The target was the hydrogenase maturation factor HypA from Bacteroidota.

Target sequence (residues written without a prefix): MKKKHMHELSIAVNIVEIAEEEAKRAGVGEVLEITLEIGSLSGIVREALEFALGEAKKDSVLQNSEIKITEIKAMAKCSSCGNEFEAREVYDPCTKCDNPFSDIISGKDLVVRSIVI

Starting antibody Fv (heavy chain H:, light chain L:, each numbered sequentially): VH: EVQLQESGPSLVKPSQTLSLTCSVTGDSLTSRSISWIRKFPGNKLEYMGYITRRGDTNYHPSLKSRISITRDTSKNQHYLQLSSVTTEDTATYYCANSRLSYWGEGTLVTVSA VL: DIVLTQSPATLSVTPGDSVSLSCRASQSISKFLHWYQQKSHESPRLLIKYANKRESGIPSRFSGSGSGTDFTLSINSVETEDFGMYFCQQSFIILYTFGGGTKLEIK

Folding the sequences together gives this model.
């Protein structure tokens, strides 16, 4: 969809800008590798992000970089028993005690995991 | 097709400020990065610096005290200013994209009394 | 600063000859070396990027090789339009630098 496509492009541009800032800080003209993590509850489609990055990285320090993307499962922590479990949806109940109230502790975002210079 | 064109005075007196314009046509995304490079008599090339899509600048340290790179995104124009010029600043000046894969035609600036 | 030293300063050849131009870096720059051609009264033209990747539209008689400190631009069977200056440029550090150039001229 057009809306989702534009979302990933905006994310890709921001990733390039982060890499540019880190390269400037380190005094280097090239980034060797960047590793991204996509949370399962982030709403980001990997293939759309890869396409958007292919366009956004042109004329940048990422132009010749290896880009690694991994997908990670969102995790929640039960507010009652402390059980940590995979959250397939934001409101999944605890898998141990069935409590409907949990906090998503990871996997809701895209994270720039590492940048190798 | 993206085209870059440098313009400005061809003769500048010592101690004055050299001012050049890079006009970008054929690309609605031309507010991205633009670099400035100069070529001295004797074929020596020097990278001067660039301005990013967000307007942040990045200057060669040897020029930091004298150089200013700016832009006007509404006109698709980028500007180079080099203050306190001497005859050693005589060169052909180019604008290019950040990775230097396409260049303007260049403009010769002579600094002479 | 990373110094790029190009040799020879001048190559005099006859069309049809094959030639190699050298660029040596003062420190390792990995594969982050690029080659440009500049003919009289023209702007530089990117030929080879990242040591060995030919830019789109560049004839296959141009090729690049090397990594680290030693790089070569090869022209297989020089044509009359190939005469001019050739420069190398590094992008390993943010302070981009260029070699002093090699002039390819007709013998």
């Amino acid at each position: 969809m057009k809306k989702k496509h534009m979302h990933e492009l905006s994310i890709a541009v921001n990733i390039v800008e982060i890499a540019e800032e880190e390269a400037k800080r380190a005094g280097v003209g090239e980034v060797l590798e960047i590793t991204l993590e996509i949370g399962s509850l982030s709403g980001i489609v990997r293939e759309a992000l890869e396409f958007a990055l292919g366009e956004a990285k042109k004329d940048s320090v990422l132009q010749n970089s290896e880009i690694k993307i991994t997908e990670i499962k969102a995790m929640a922590k039960c507010s009652s028993c402390g059980n940590e479990f995979e959250a397939r949806e934001v409101y999944d109940p605890c898998t141990k005690c069935d409590n409907p109230f949990s906090d998503i502790i990871s996997g809701k975002d895209l994270v720039v995991r590492s940048i190798v210079i | 097709e993206v085209q870059l064109q440098e313009s400005g005075p061809s003769l500048v007196k010592p101690s004055q400020t050299l001012s050049l314009t890079c006009s970008v046509t054929g690309d609605s995304l031309t507010s991205r990065s633009i670099s400035w490079i100069r070529k001295f008599p004797g074929n020596k090339l020097e990278y001067m610096g660039y301005i990013t899509r967000r307007g942040d600048t990045n200057y060669h340290p040897s020029l930091k005290s004298r150089i200013s790179i700016t832009r006007d995104t509404s006109k698709n124009q980028h500007y180079l200013q080099l203050s306190s010029v001497t005859t050693e600043d005589t060169a052909t000046y180019y604008c290019a994209n950040s990775r230097l894969s396409y260049w303007g035609e260049g403009t010769l600036v002579t600094v002479s009394a | 600063d990373i110094v790029l030293t190009q040799s020879p300063a001048t190559l005099s050849v006859t069309p049809g000859d094959s030639v190699s131009l050298s660029c040596r870096a003062s420190q390792s720059i990995s594969k982050f070396l690029h080659w440009y051609q500049q003919k009289s009264h023209e702007s530089p033209r990117l030929l080879i990027k990242y040591a060995n990747k030919r830019e789109s539209g560049i004839p296959s008689r141009f090729s690049g090789s090397g990594s680290g400190t030693d790089f070569t631009l090869s022209i297989n069977s020089v044509e009359t339009e190939d005469f001019g200056m050739y420069f190398c440029q590094q992008s390993f550090i943010i302070l981009y630098t260029f070699g002093g150039g090699t002039k390819l001229e007709i013998k």

Every structure and binding effect described here was predicted by computation, not measured.

Introducing H:R99P was predicted to lower binding sharply. In CDR-H3, the arginine had formed a salt bridge with target E30, hydrogen-bonded to the G29 backbone and lain against D59 and S60, while its own backbone bonded to D59. The variant had no reliable pose. Proline removed the charge and reach and constrained the backbone, any of which could have mattered. The starting design remained the reference.

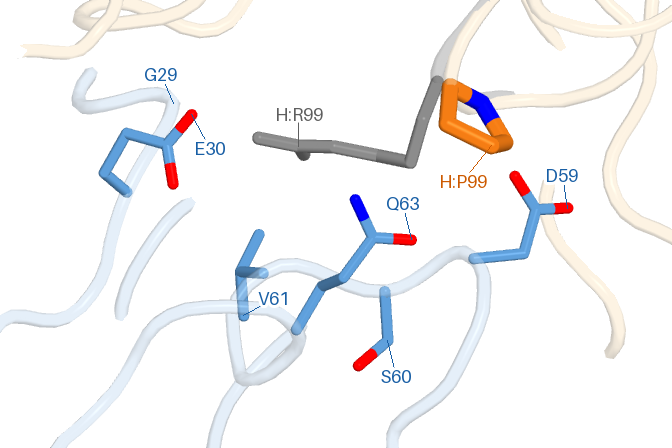
H:R99P laid onto the reference pose near target G29, E30 and D59, with the old side chain gray, the new one orange and target residues blue. Each close-up shows one of several predicted models, with close polar atoms joined by dashes; the text follows the consensus of the predictions, so the two can differ.

L:F92K on the target: probable improvement. This CDR-L3 position kept its main-chain hydrogen bond with G29, and H:S98 gained close contact with D59. Lysine may have suited the acidic surroundings of E30, but no new salt bridge appeared, so the contacts left the gain largely unexplained. This candidate became the reference.

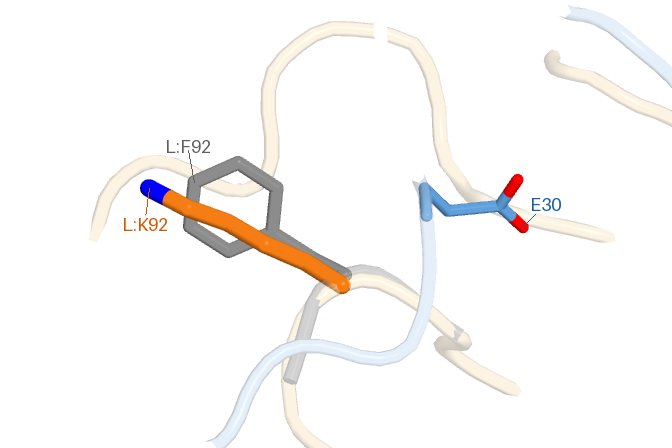
L:F92K with target E30.

The L:S91N+L:I94T candidate was predicted to be a severely impaired binder. In CDR-L3, L:S91 had hydrogen-bonded to E30, and L:I94 had rested against K24 and G27, sharing a main-chain bond with the latter. No dependable complex emerged. Crowding by asparagine or the loss of nonpolar surface with threonine could have been responsible. Neither replacement was kept.

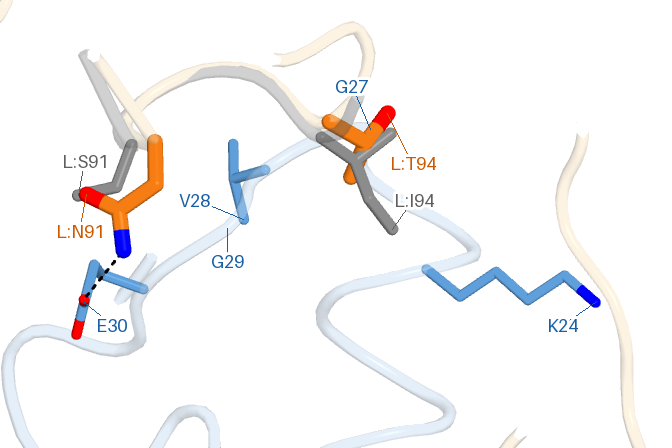
L:S91N+L:I94T with target K24, G27, G29 and E30.

Judged against the reference, the modelled hold of H:N58I+H:N97Y was far looser. H:N58 in CDR-H2 had only grazed K24, whereas H:N97 in CDR-H3 had sat against D59 and hydrogen-bonded to it. The variant could not be placed with confidence. A bulky ring displacing that compact polar contact was a plausible cause, though untested alone. The pair was dropped.

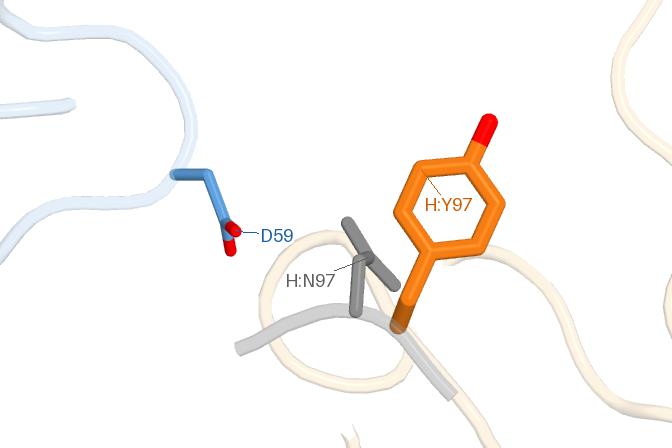
H:N97Y with target D59.

Introducing H:R99S was expected to weaken binding greatly. The arginine had been linking G29, E30, D59 and Q63, and with serine the binding geometry became uncertain. Serine leaves the backbone free to hydrogen-bond, so this result pointed to the loss of the long, charged side chain as damaging in itself. Arginine stayed.

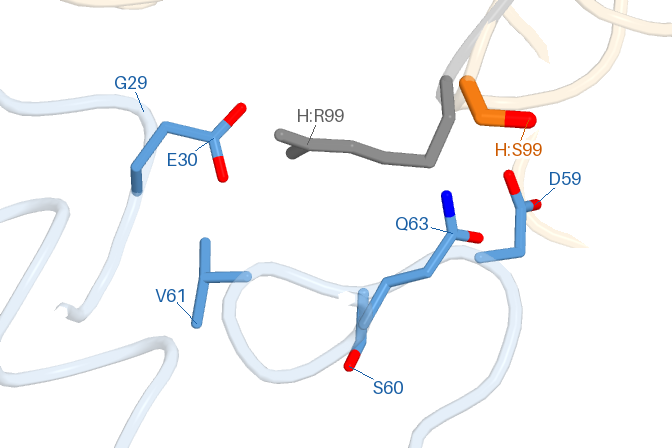
H:R99S laid onto the reference pose near target G29, E30, D59 and Q63.

L:Y50G on the target: probable impairment, and a large one. The CDR-L2 tyrosine had hydrogen-bonded to E30 and covered parts of E30 and N64. Glycine offered neither hydroxyl nor ring, and no trustworthy pose was found. Tyrosine's combination of a polar tip and a broad face seemed to suit this patch, and it was retained.

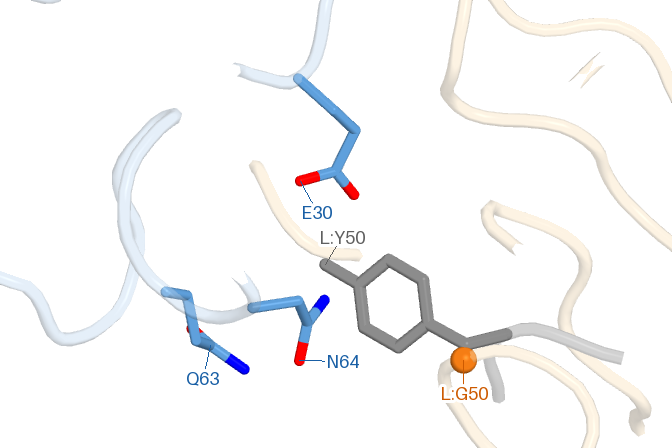
L:Y50G with target E30, Q63 and N64.

The L:I93Y candidate came out as an equivalent binder in the prediction. Both residues at this CDR-L3 position merely brushed G27, V28 and G29. The side chain apparently contributed little, so a larger ring neither helped nor interfered. The reference was unchanged.

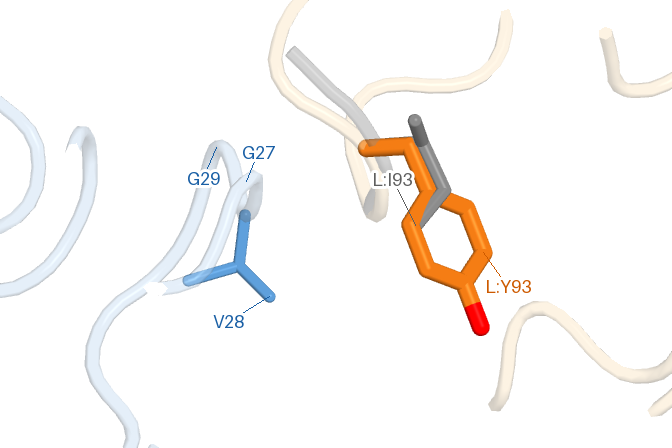
L:I93Y with target G27, V28 and G29.

Against the reference, H:S98L+L:S91G had a much looser predicted grip. H:S98 had lain against D59 and bonded to it through the backbone, while L:S91 had bonded to E30. The variant's placement was unresolved. Glycine removed a hydroxyl beside one carboxylate and leucine added nonpolar bulk near another, but their effects could not be separated. Both were discarded.

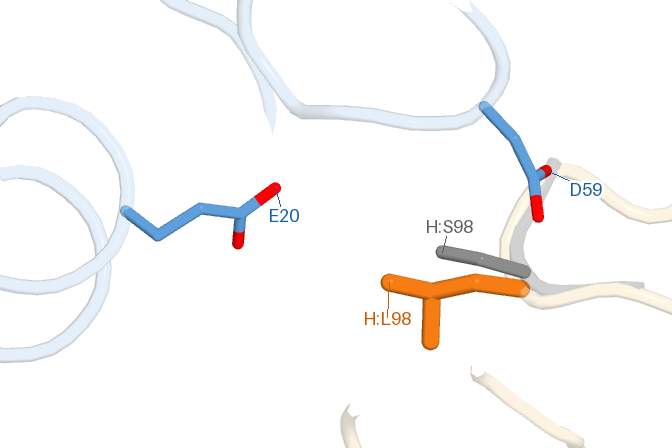
H:S98L laid onto the reference pose near target E20 and D59.

Introducing H:R99K was predicted to leave binding intact. Lysine reproduced the E30 salt bridge, the bond to the G29 backbone and the backbone bond to D59. It lay against D59, S60 and Q63, and L:I94 picked up contact with V28. A long, positive side chain evidently sufficed, without arginine's particular head group. With no clear gain, the reference kept arginine.

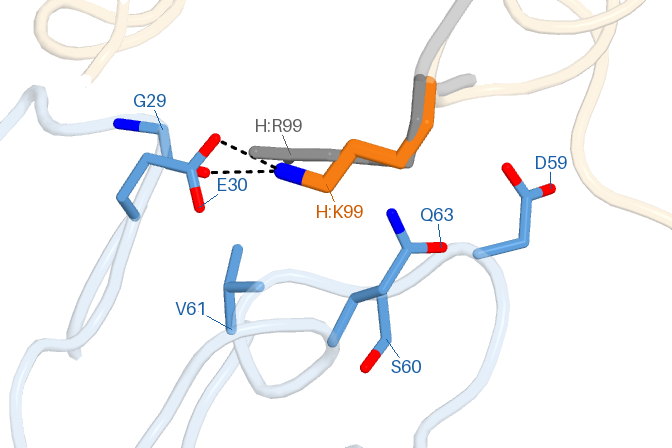
H:R99K with target G29, E30, D59, S60 and Q63.

L:F32L+L:H34L on the target: probable heavy impairment. In CDR-L1, the L:F32 ring had rested on target E30 and L32, while L:H34 had been at the fringe of E30. No convincing complex was obtained. Losing the flat aromatic surface, or a polar neighbor of the carboxylate, might have explained it. Neither was isolated, and neither replacement was carried forward.

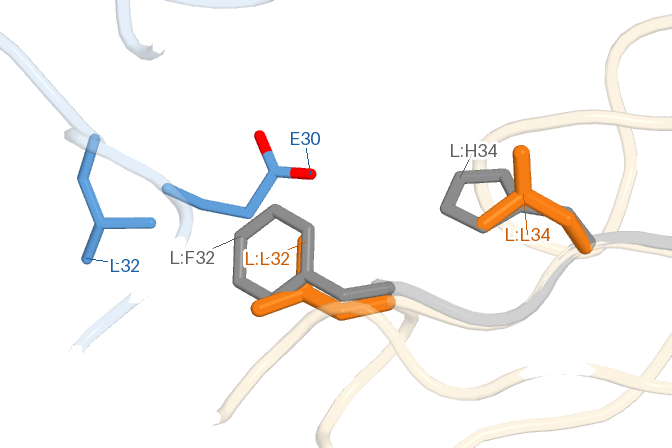
L:F32L+L:H34L laid onto the reference pose near target E30 and L32.

The computed verdict on L:S91P was a badly impaired binder. Proline removed the hydroxyl that had bonded to E30, and the pose became unreliable. This candidate isolated a position previously changed only in pairs. All were consistent with a need for a small hydrogen-bond donor, although proline could also have distorted CDR-L3. Serine stayed.

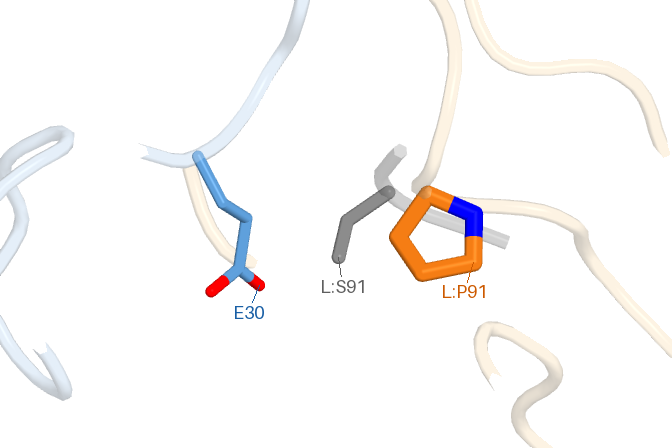
L:S91P with target E30.

Judged against the reference, the modelled hold of L:Y96F was firmer. The CDR-L3 tyrosine had made no persistent target contact, and phenylalanine only skimmed G29. Shedding a hydroxyl might have eased burial of the ring, but the contacts did not establish a reason. This candidate became the reference.

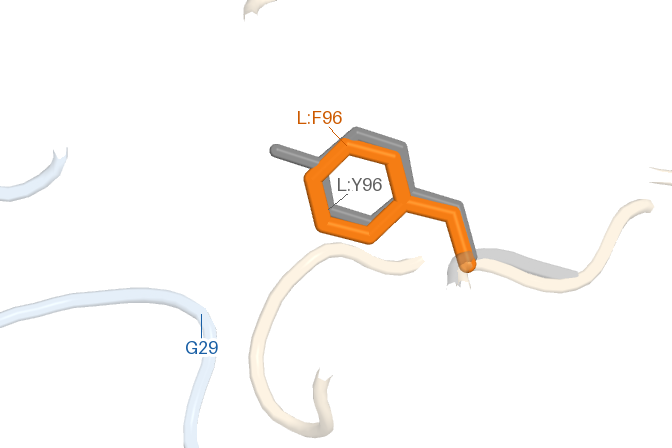
L:Y96F with target G29.

Introducing H:S98R was predicted to raise binding. Arginine preserved the backbone bond and close contact with D59 and added a salt bridge to E20, probably the source of the gain, since serine had neither the length nor the charge for it. Elsewhere, H:L29 met A56, H:T30 met D59 and L:Y50 bonded to Q63, while H:R99 lost contact with Q63. The replacement joined the reference.

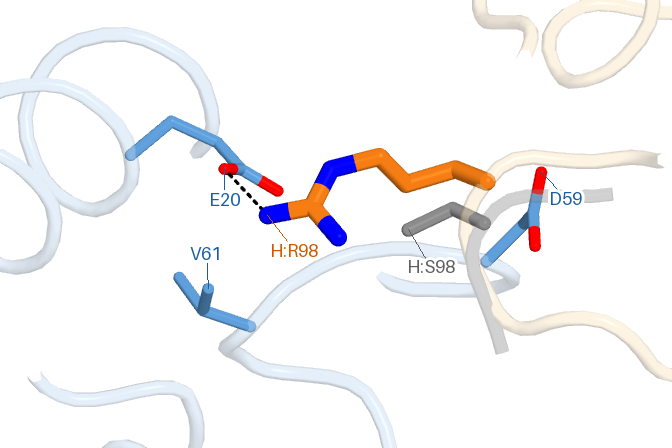
H:S98R with target E20, D59 and V61.

H:R32N+H:D56G on the target: probable improvement. Position H:32 in CDR-H1 had no lasting target contact before or after. In CDR-H2, H:D56 had none either, and glycine came just within reach of E17. New contacts formed between H:L29 and E55, H:T52 and E20, and H:R53 and V13. Removing a negative charge near E17, or letting the loops settle differently, may have helped, but neither replacement could be credited alone. Both entered the reference.

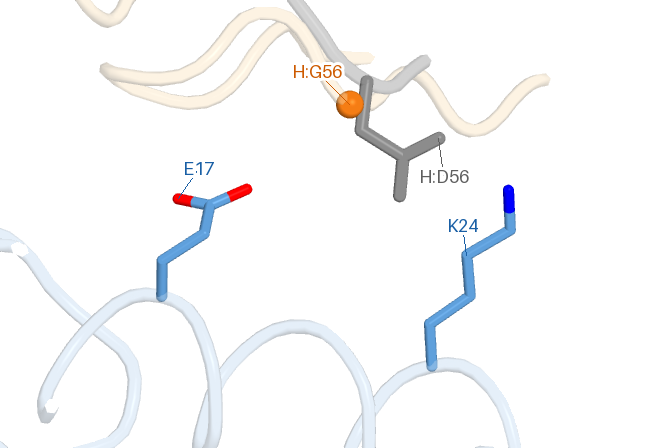
H:D56G with target E17 and K24.

The H:N97L+L:Y50S candidate was modelled as a greatly impaired binder. Leucine lost the hydrogen bond to D59 and hardly reached it. Serine bonded to N64 but gave up the tyrosine's bonds to E30 and Q63 and its cover over E30 and N64. H:L29 also let go of E55, and H:R53 and H:R54 of V13. The losses agreed with earlier results at both positions, though their shares were unknown. The pair was rejected.

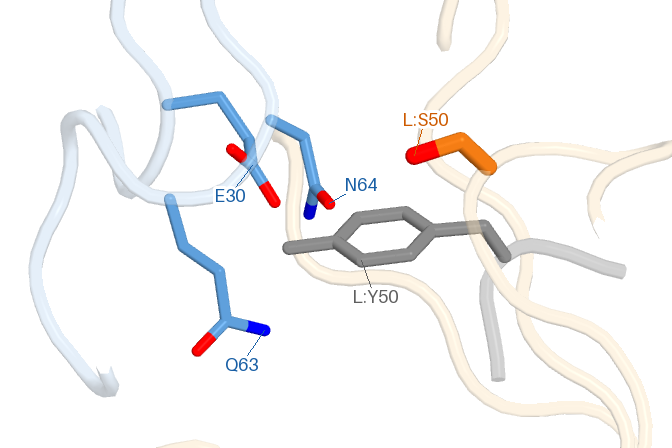
L:Y50S with target E30, Q63 and N64.

Compared with the reference, H:R99L had a looser predicted hold. Leucine kept the backbone bond to D59 and the contacts with D59, S60 and Q63, but lost the E30 salt bridge and the bond to G29. The penalty was milder than with proline or serine, which had been tested on earlier references. Together with lysine, this suggested that side-chain bulk helped preserve the pose and a positive tip added strength. Arginine was kept.

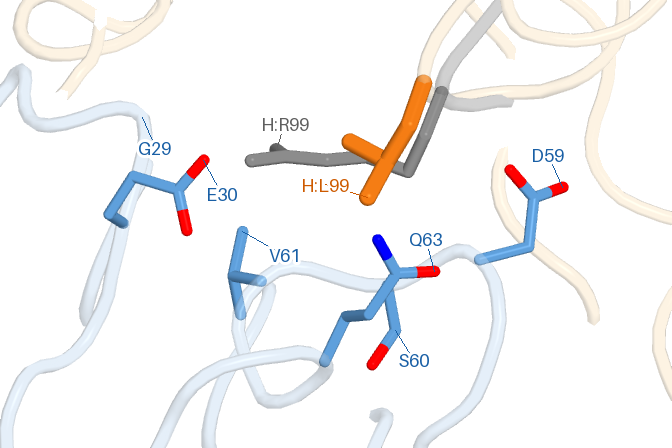
H:R99L with target G29, E30, D59, S60 and Q63.

The best design carried H:R32N+H:D56G+H:S98R+L:F92K+L:Y96F. It had a confidently modelled interface and was predicted to bind far better than the starting design.

Final sequence: VH: EVQLQESGPSLVKPSQTLSLTCSVTGDSLTSNSISWIRKFPGNKLEYMGYITRRGGTNYHPSLKSRISITRDTSKNQHYLQLSSVTTEDTATYYCANRRLSYWGEGTLVTVSA VL: DIVLTQSPATLSVTPGDSVSLSCRASQSISKFLHWYQQKSHESPRLLIKYANKRESGIPSRFSGSGSGTDFTLSINSVETEDFGMYFCQQSKIILFTFGGGTKLEIK

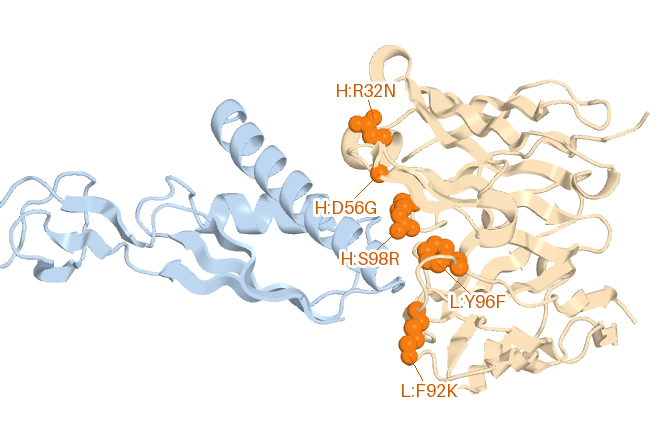
The final complex, with the target pale blue, the binder pale orange and side chains that differ from the start as orange spheres.

Overall, the predictions favored a binder that met the target's acidic residues with positive charges and hydrogen-bond donors. E30 was best served by arginine or lysine at H:99, a small hydroxyl at L:91 and tyrosine at L:50, which also engaged Q63 and N64. The L:F32 ring covered E30 and target L32, though it was changed only in a pair. D59 took backbone bonds from H:98 and H:99 and a hydrogen bond from H:N97, likewise never changed alone. Arginine at H:98 extended this network to E20.

Around that core, L:K92 and L:I94 held G29 and G27 through the main chain, and L:I94 added nonpolar contact from A23 and K24 to V28. CDR-H2 lay along the helix from V13 to K24. The predictions also preferred lysine to phenylalanine at L:92, phenylalanine to tyrosine at L:96, and H:N32 with H:G56, while L:93 tolerated a larger ring. They disfavored proline at H:99 or L:91, short or uncharged side chains at H:99, removal of the L:Y50 ring, and combinations that traded polar partners of E30 or D59 for bulkier or nonpolar residues.